The target is an amino acid ABC transporter substrate-binding protein from Bacillales.

Target sequence: MKKTINGISVMLLTMTLLIAGCGQSSPAPAGGDGGQAPAPAAGGSSMTKEAGVFTYAASGEYQPFSYFKDGQLTGFDIEIGEEIAKRLGLEPKAVTSPFSGIIAGVKEGRYDAAIASHAITDERKQQVDFADPYYLSGGQLFTRPDSDVSTLEALKGKEVAVALGTTHEKMAREYTDNIKTYDSDVTAMRALEQGKHDVVITDSVVGEIAIQQGLKIKKSGAALTEVQHGIAVRKGNEELLKKINEALKQMHEDGTYLKLSEKYFQRDISKKD

Starting minibinder: MDEEERRRRRELFRMAREYAEMMKEAEKEDDEEDRRKKRREADDLYRRIMEMLSSFPEDFVYEVFISIRQLLN

All structures here are modeled, and every effect on binding is a prediction drawn from them, not a measurement.

The first variant carries P57N, and predicted affinity is essentially unchanged. Neither proline nor asparagine makes lasting contact with the target from this binder loop. The starting design remains the template.

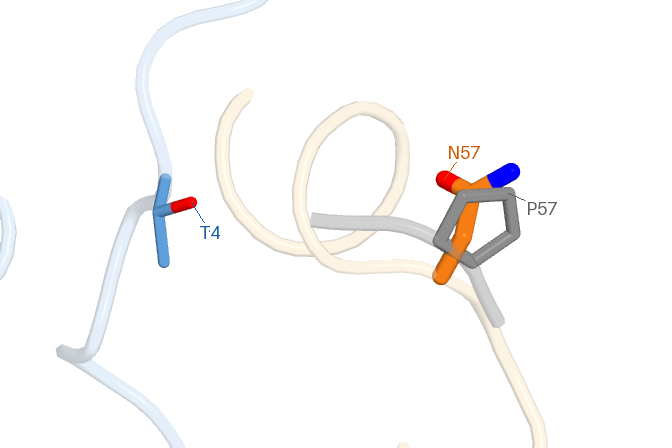
P57N near target Thr4, with the old side chain in gray, the new one in orange and target residues in blue. Only one of the repeated predictions is pictured each time, with dashes for its possible hydrogen bonds; the text goes by what most predictions agree on, which may be fewer bonds.

Combining M23A, F65Y, R69K and N73Q makes binding far less likely, by the model, and none is kept. The binder's terminal Asn73 had hydrogen-bonded to target Arg124 and the backbone of Ser117 and Ala119, whereas the longer glutamine only grazes Ala119. Lys69 retains arginine's contact with target Tyr62 but loses Phe99 and the hydrogen bonds. Ala23 nearly lets go of target Ser100, Tyr65 still meets target Glu61, and the binder shifts position. Losing the Asn73 network is a plausible cause, but no single edit can be blamed.

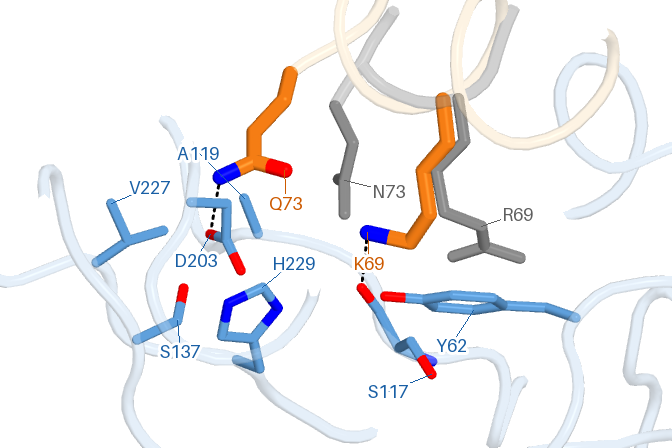
N73Q and R69K, with target residues including Tyr62, Ser117 and Ala119.

With Q70F in helix 3, predicted affinity is lower. Glutamine lay against target Asp185, while the ring reaches Asp203 and Val206 instead. Binder Asn73 also loses contact with target His118 and Ala119, suggesting that the bulky, nonpolar group unsettles the binder's tip. The template keeps Gln70.

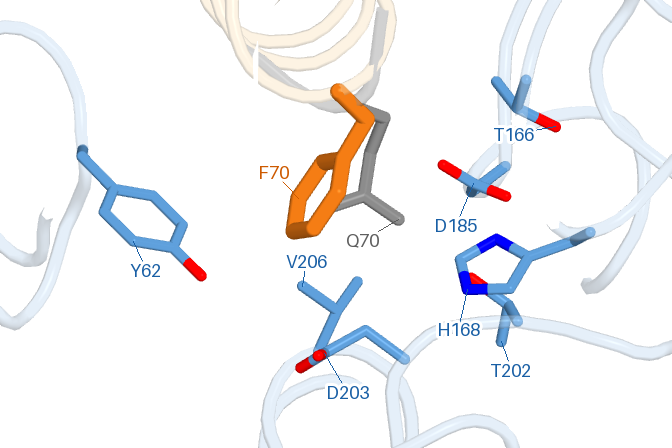
Q70F among target residues including Asp185, Asp203 and Val206.

For R69M, also in helix 3, the predicted effect is positive. Methionine gives up arginine's hydrogen bonds to target Ser59 and the Ala116 backbone, yet still rests against target Tyr62 and Phe99. A neutral chain probably suits these aromatic neighbors because it avoids the cost of taking a charge out of water. This variant becomes the template.

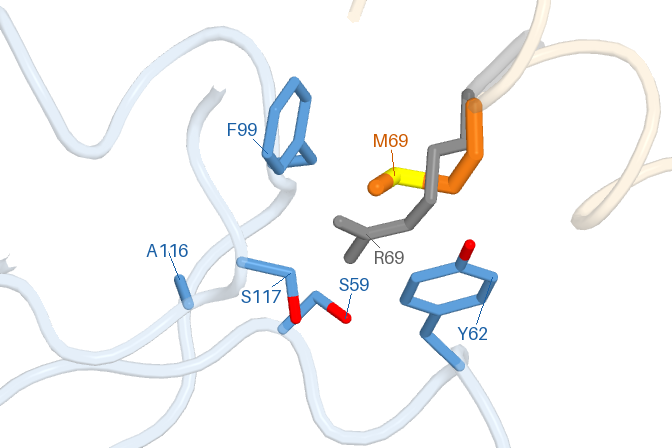
R69M with target Ser59, Tyr62, Phe99, Ala116 and Ser117.

Predicted affinity is much lower with L71D, which is dropped. Leucine in helix 3 covered target Gly165, but aspartate finds no lasting partner. Binder Arg17, Glu63 and Gln70 also lose contacts with target Leu164, Ser184 and Asp185, respectively. Glycine leaves the target's backbone open to close approach, which likely suits a hydrophobic side chain better than a short, charged one.

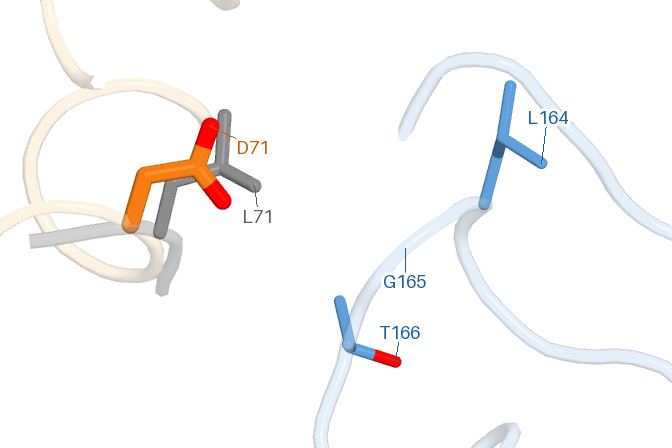
L71D beside target Leu164, Gly165 and Thr166.

M23G, in helix 1, makes the binder more likely to bind, by the model. Methionine leaned on target Ser100, which glycine hardly reaches. However, binder Glu27 now touches target Ile103 and forms a salt bridge with Arg124. Removing bulk may let this part of the helix settle closer, despite glycine's usual cost to helix stability. Gly23 joins the template.

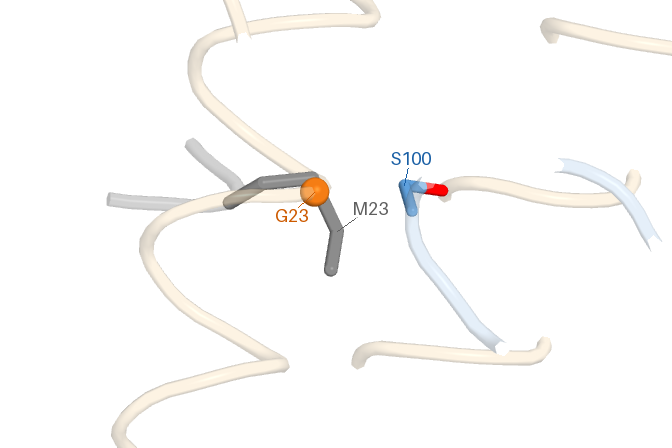
M23G next to target Ser100.

The predicted effect of R10K is neutral. Both side chains are positive and only brush target Asp183 from helix 1, so little changes chemically. Arg10 stays.

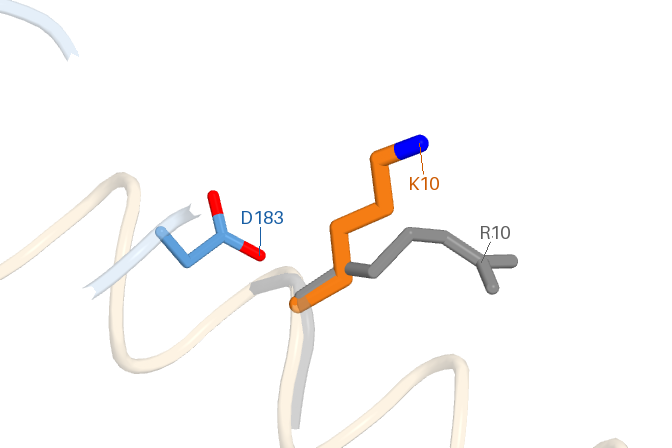
R10K near target Asp183.

The next variant combines R8S, R39L, M50K and L72F, and predicted affinity is higher. In helix 2, Lys50 forms a salt bridge with target Glu61, which methionine scarcely reached. Leu39 still touches target Ser100 but gives up arginine's hydrogen bonds there and its contact with Gly101. Like the leucine it replaces, Phe72 sits against target Phe99 and Ser100, with a backbone hydrogen bond to Arg124. Position 8 stays clear of the target.

Elsewhere, binder Tyr19 gains a hydrogen bond to the target's Ser100 backbone, and binder Asp30 pairs with target Lys107. The new charge pairs and an aromatic partner for Phe99 could each help, but their shares cannot be separated. All four edits enter the template.

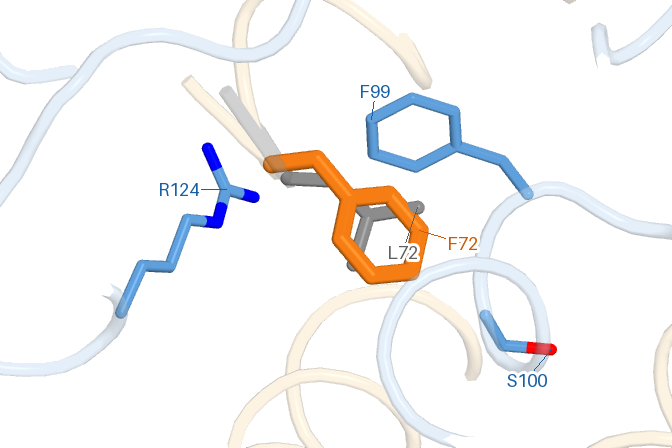
L72F with target Phe99, Ser100 and Arg124.

F13H leaves predicted affinity about level. Phenylalanine in helix 1 spanned target Asp183 and Ser184, while histidine touches only Asp183 and hydrogen-bonds to its backbone. The binder's Asp30 salt bridge also disappears, so gains and losses may cancel. Phe13 is retained.

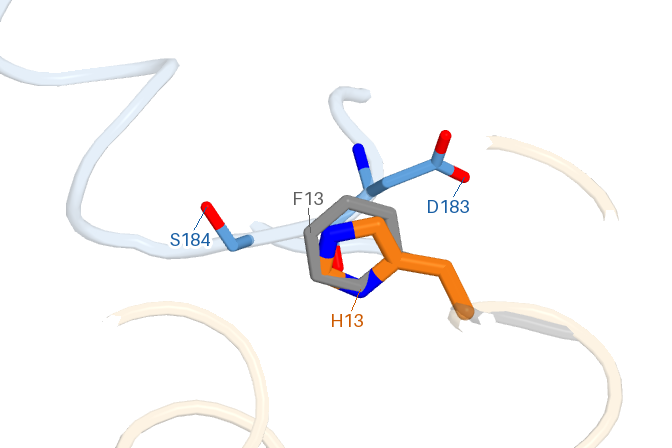
F13H beside target Asp183 and Ser184.

With S67K, the binder is about as likely to bind as before, by the model. Serine in helix 3 only skimmed target Asp183 and Ser184. Lysine reaches both, along with Ala163 and Thr166, and hydrogen-bonds to the backbone of Leu164 and Asp183. Binder Ile66 and Gln70 lose their contacts with target Val186 and Asp185, which may offset this. A longer reach is not automatically better, and the edit is set aside.

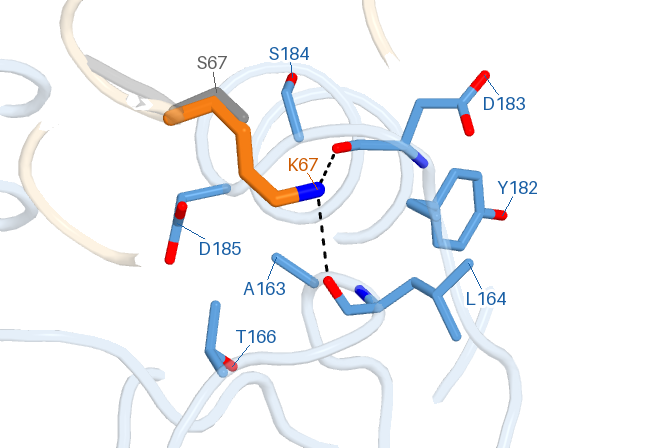
S67K among target residues including Ala163, Leu164, Thr166, Asp183 and Ser184.

M69I has no clear predicted effect. Isoleucine meets target Tyr62 and Phe99 just as methionine does, consistent with a site that values nonpolar character over exact shape. The template keeps Met69.

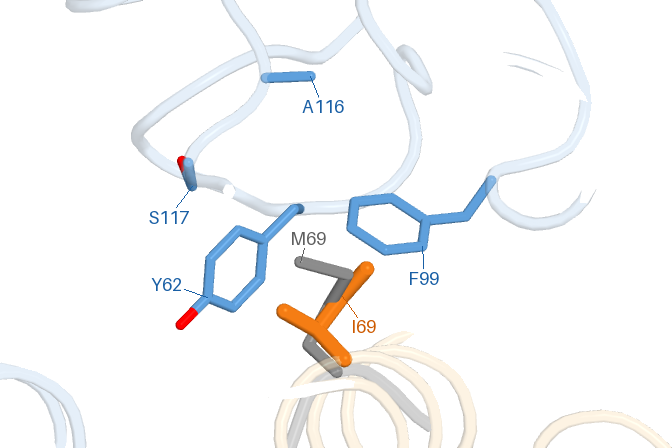
M69I with target Tyr62, Phe99, Ala116 and Ser117.

Predicted affinity also holds steady with F65G in helix 3. The ring's contact with target Glu61 all but vanishes, and binder Tyr46 loses its hold on that residue too. Meanwhile binder Asn73 gains contact with target Phe99 and His118, which may compensate. The ring appears dispensable, though the edit is not adopted.

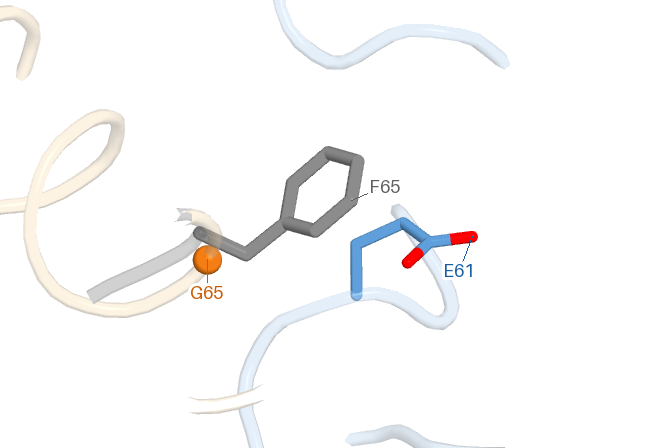
F65G near target Glu61.

For R36Y in helix 2, the predicted effect is neutral. Arginine formed a salt bridge with target Glu108 but also lay near the positive Arg110, while tyrosine engages neither. Removing an attraction and a repulsion together plausibly evens out. Arg36 remains.

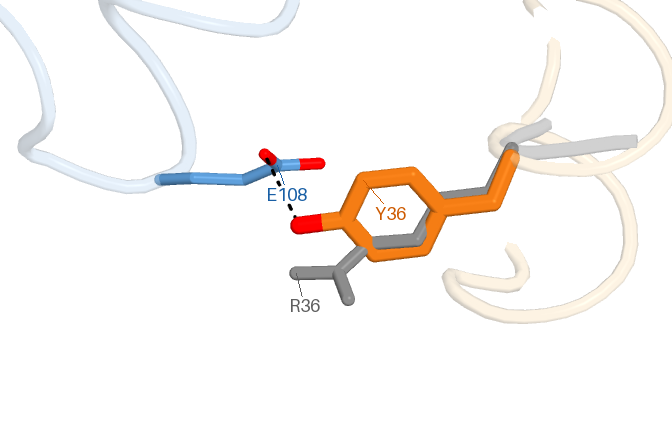
R36Y near target Glu108.

K50H is neither more nor less likely to bind, by the model, and Lys50 stays. Histidine replaces the salt bridge to target Glu61 with a hydrogen bond, suggesting that a polar partner serves about as well as a full charge.

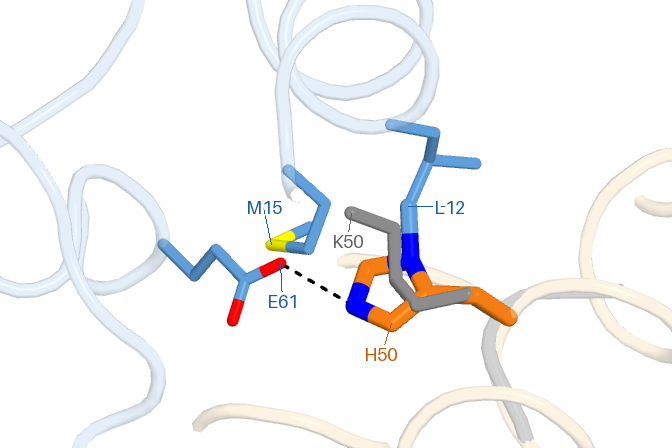
K50H with target Glu61, Leu12 and Met15.

Predicted affinity is about the same with F65W. Tryptophan lies against target Glu61 as phenylalanine did, without finding another partner. Since glycine fares similarly, size seems to matter little here. The template is unchanged.

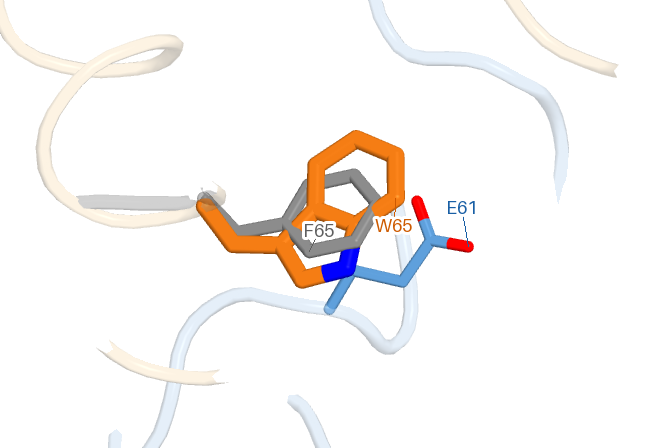
F65W beside target Glu61.

E63T in helix 3 makes no appreciable difference to predicted affinity. Glutamate's salt bridge with target Arg190 and hydrogen bond to Thr187 are lost, while threonine touches Val186 and bonds to Ser184 through its own backbone. New contacts from binder Tyr62 to target Val186, and from binder Ser67 to target Asp183 and Ser184, may fill the gap. Glu63 is kept.

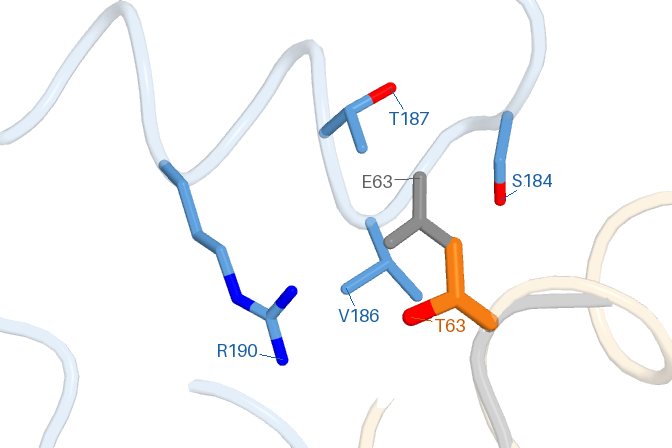
E63T with target Ser184, Val186, Thr187 and Arg190, the old binder laid onto the new pose.

The charge reversal E29K has a neutral predicted effect and is not carried forward. Glutamate in this binder loop was at the fringe of target Lys107 and Gln127. Lysine hydrogen-bonds to Lys107 through its backbone, an interaction that does not require any particular side-chain charge.

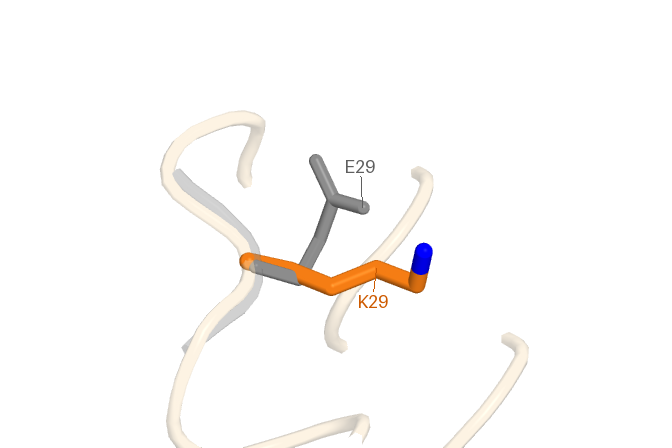
E29K, with no target residue close enough to be drawn.

The best design is the template carrying R8S, M23G, R39L, M50K, R69M and L72F. Its predicted affinity is much higher than that of the starting design, and its interface is modeled with confidence.

Final minibinder: MDEEERRSRRELFRMAREYAEMGKEAEKEDDEEDRRKKLREADDLYRRIKEMLSSFPEDFVYEVFISIMQLFN

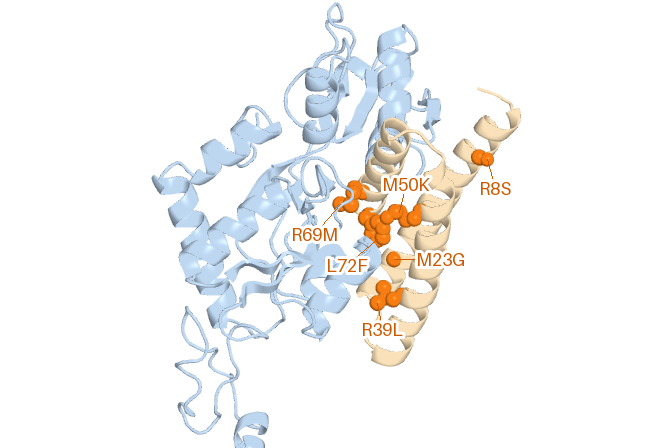
The final complex, with the target in pale blue, the binder in pale orange and side chains that differ from the start as orange spheres.

Against this target, the predictions favor an interface built around the end of the binder's third helix. Position 69 does best with a nonpolar side chain, methionine or isoleucine, against target Tyr62 and Phe99. Leucine suits position 71 over target Gly165, and glutamine suits position 70 beside target Asp185. Phe72 against target Phe99 and the hydrogen-bonding Asn73 complete this region, although neither was tested alone.

Around that core, the predictions favor glycine over methionine at binder position 23, apparently making room for binder Glu27 to pair with target Arg124. Lysine and histidine at position 50 serve equally as partners for target Glu61. Binder positions 10, 13, 29, 36, 57, 63, 65 and 67 tolerate the single edits tried, with no predicted gain. The changes to avoid are aspartate at 71, a bulky ring at 70, and the combined edit that alters positions 69 and 73 and displaces the binder.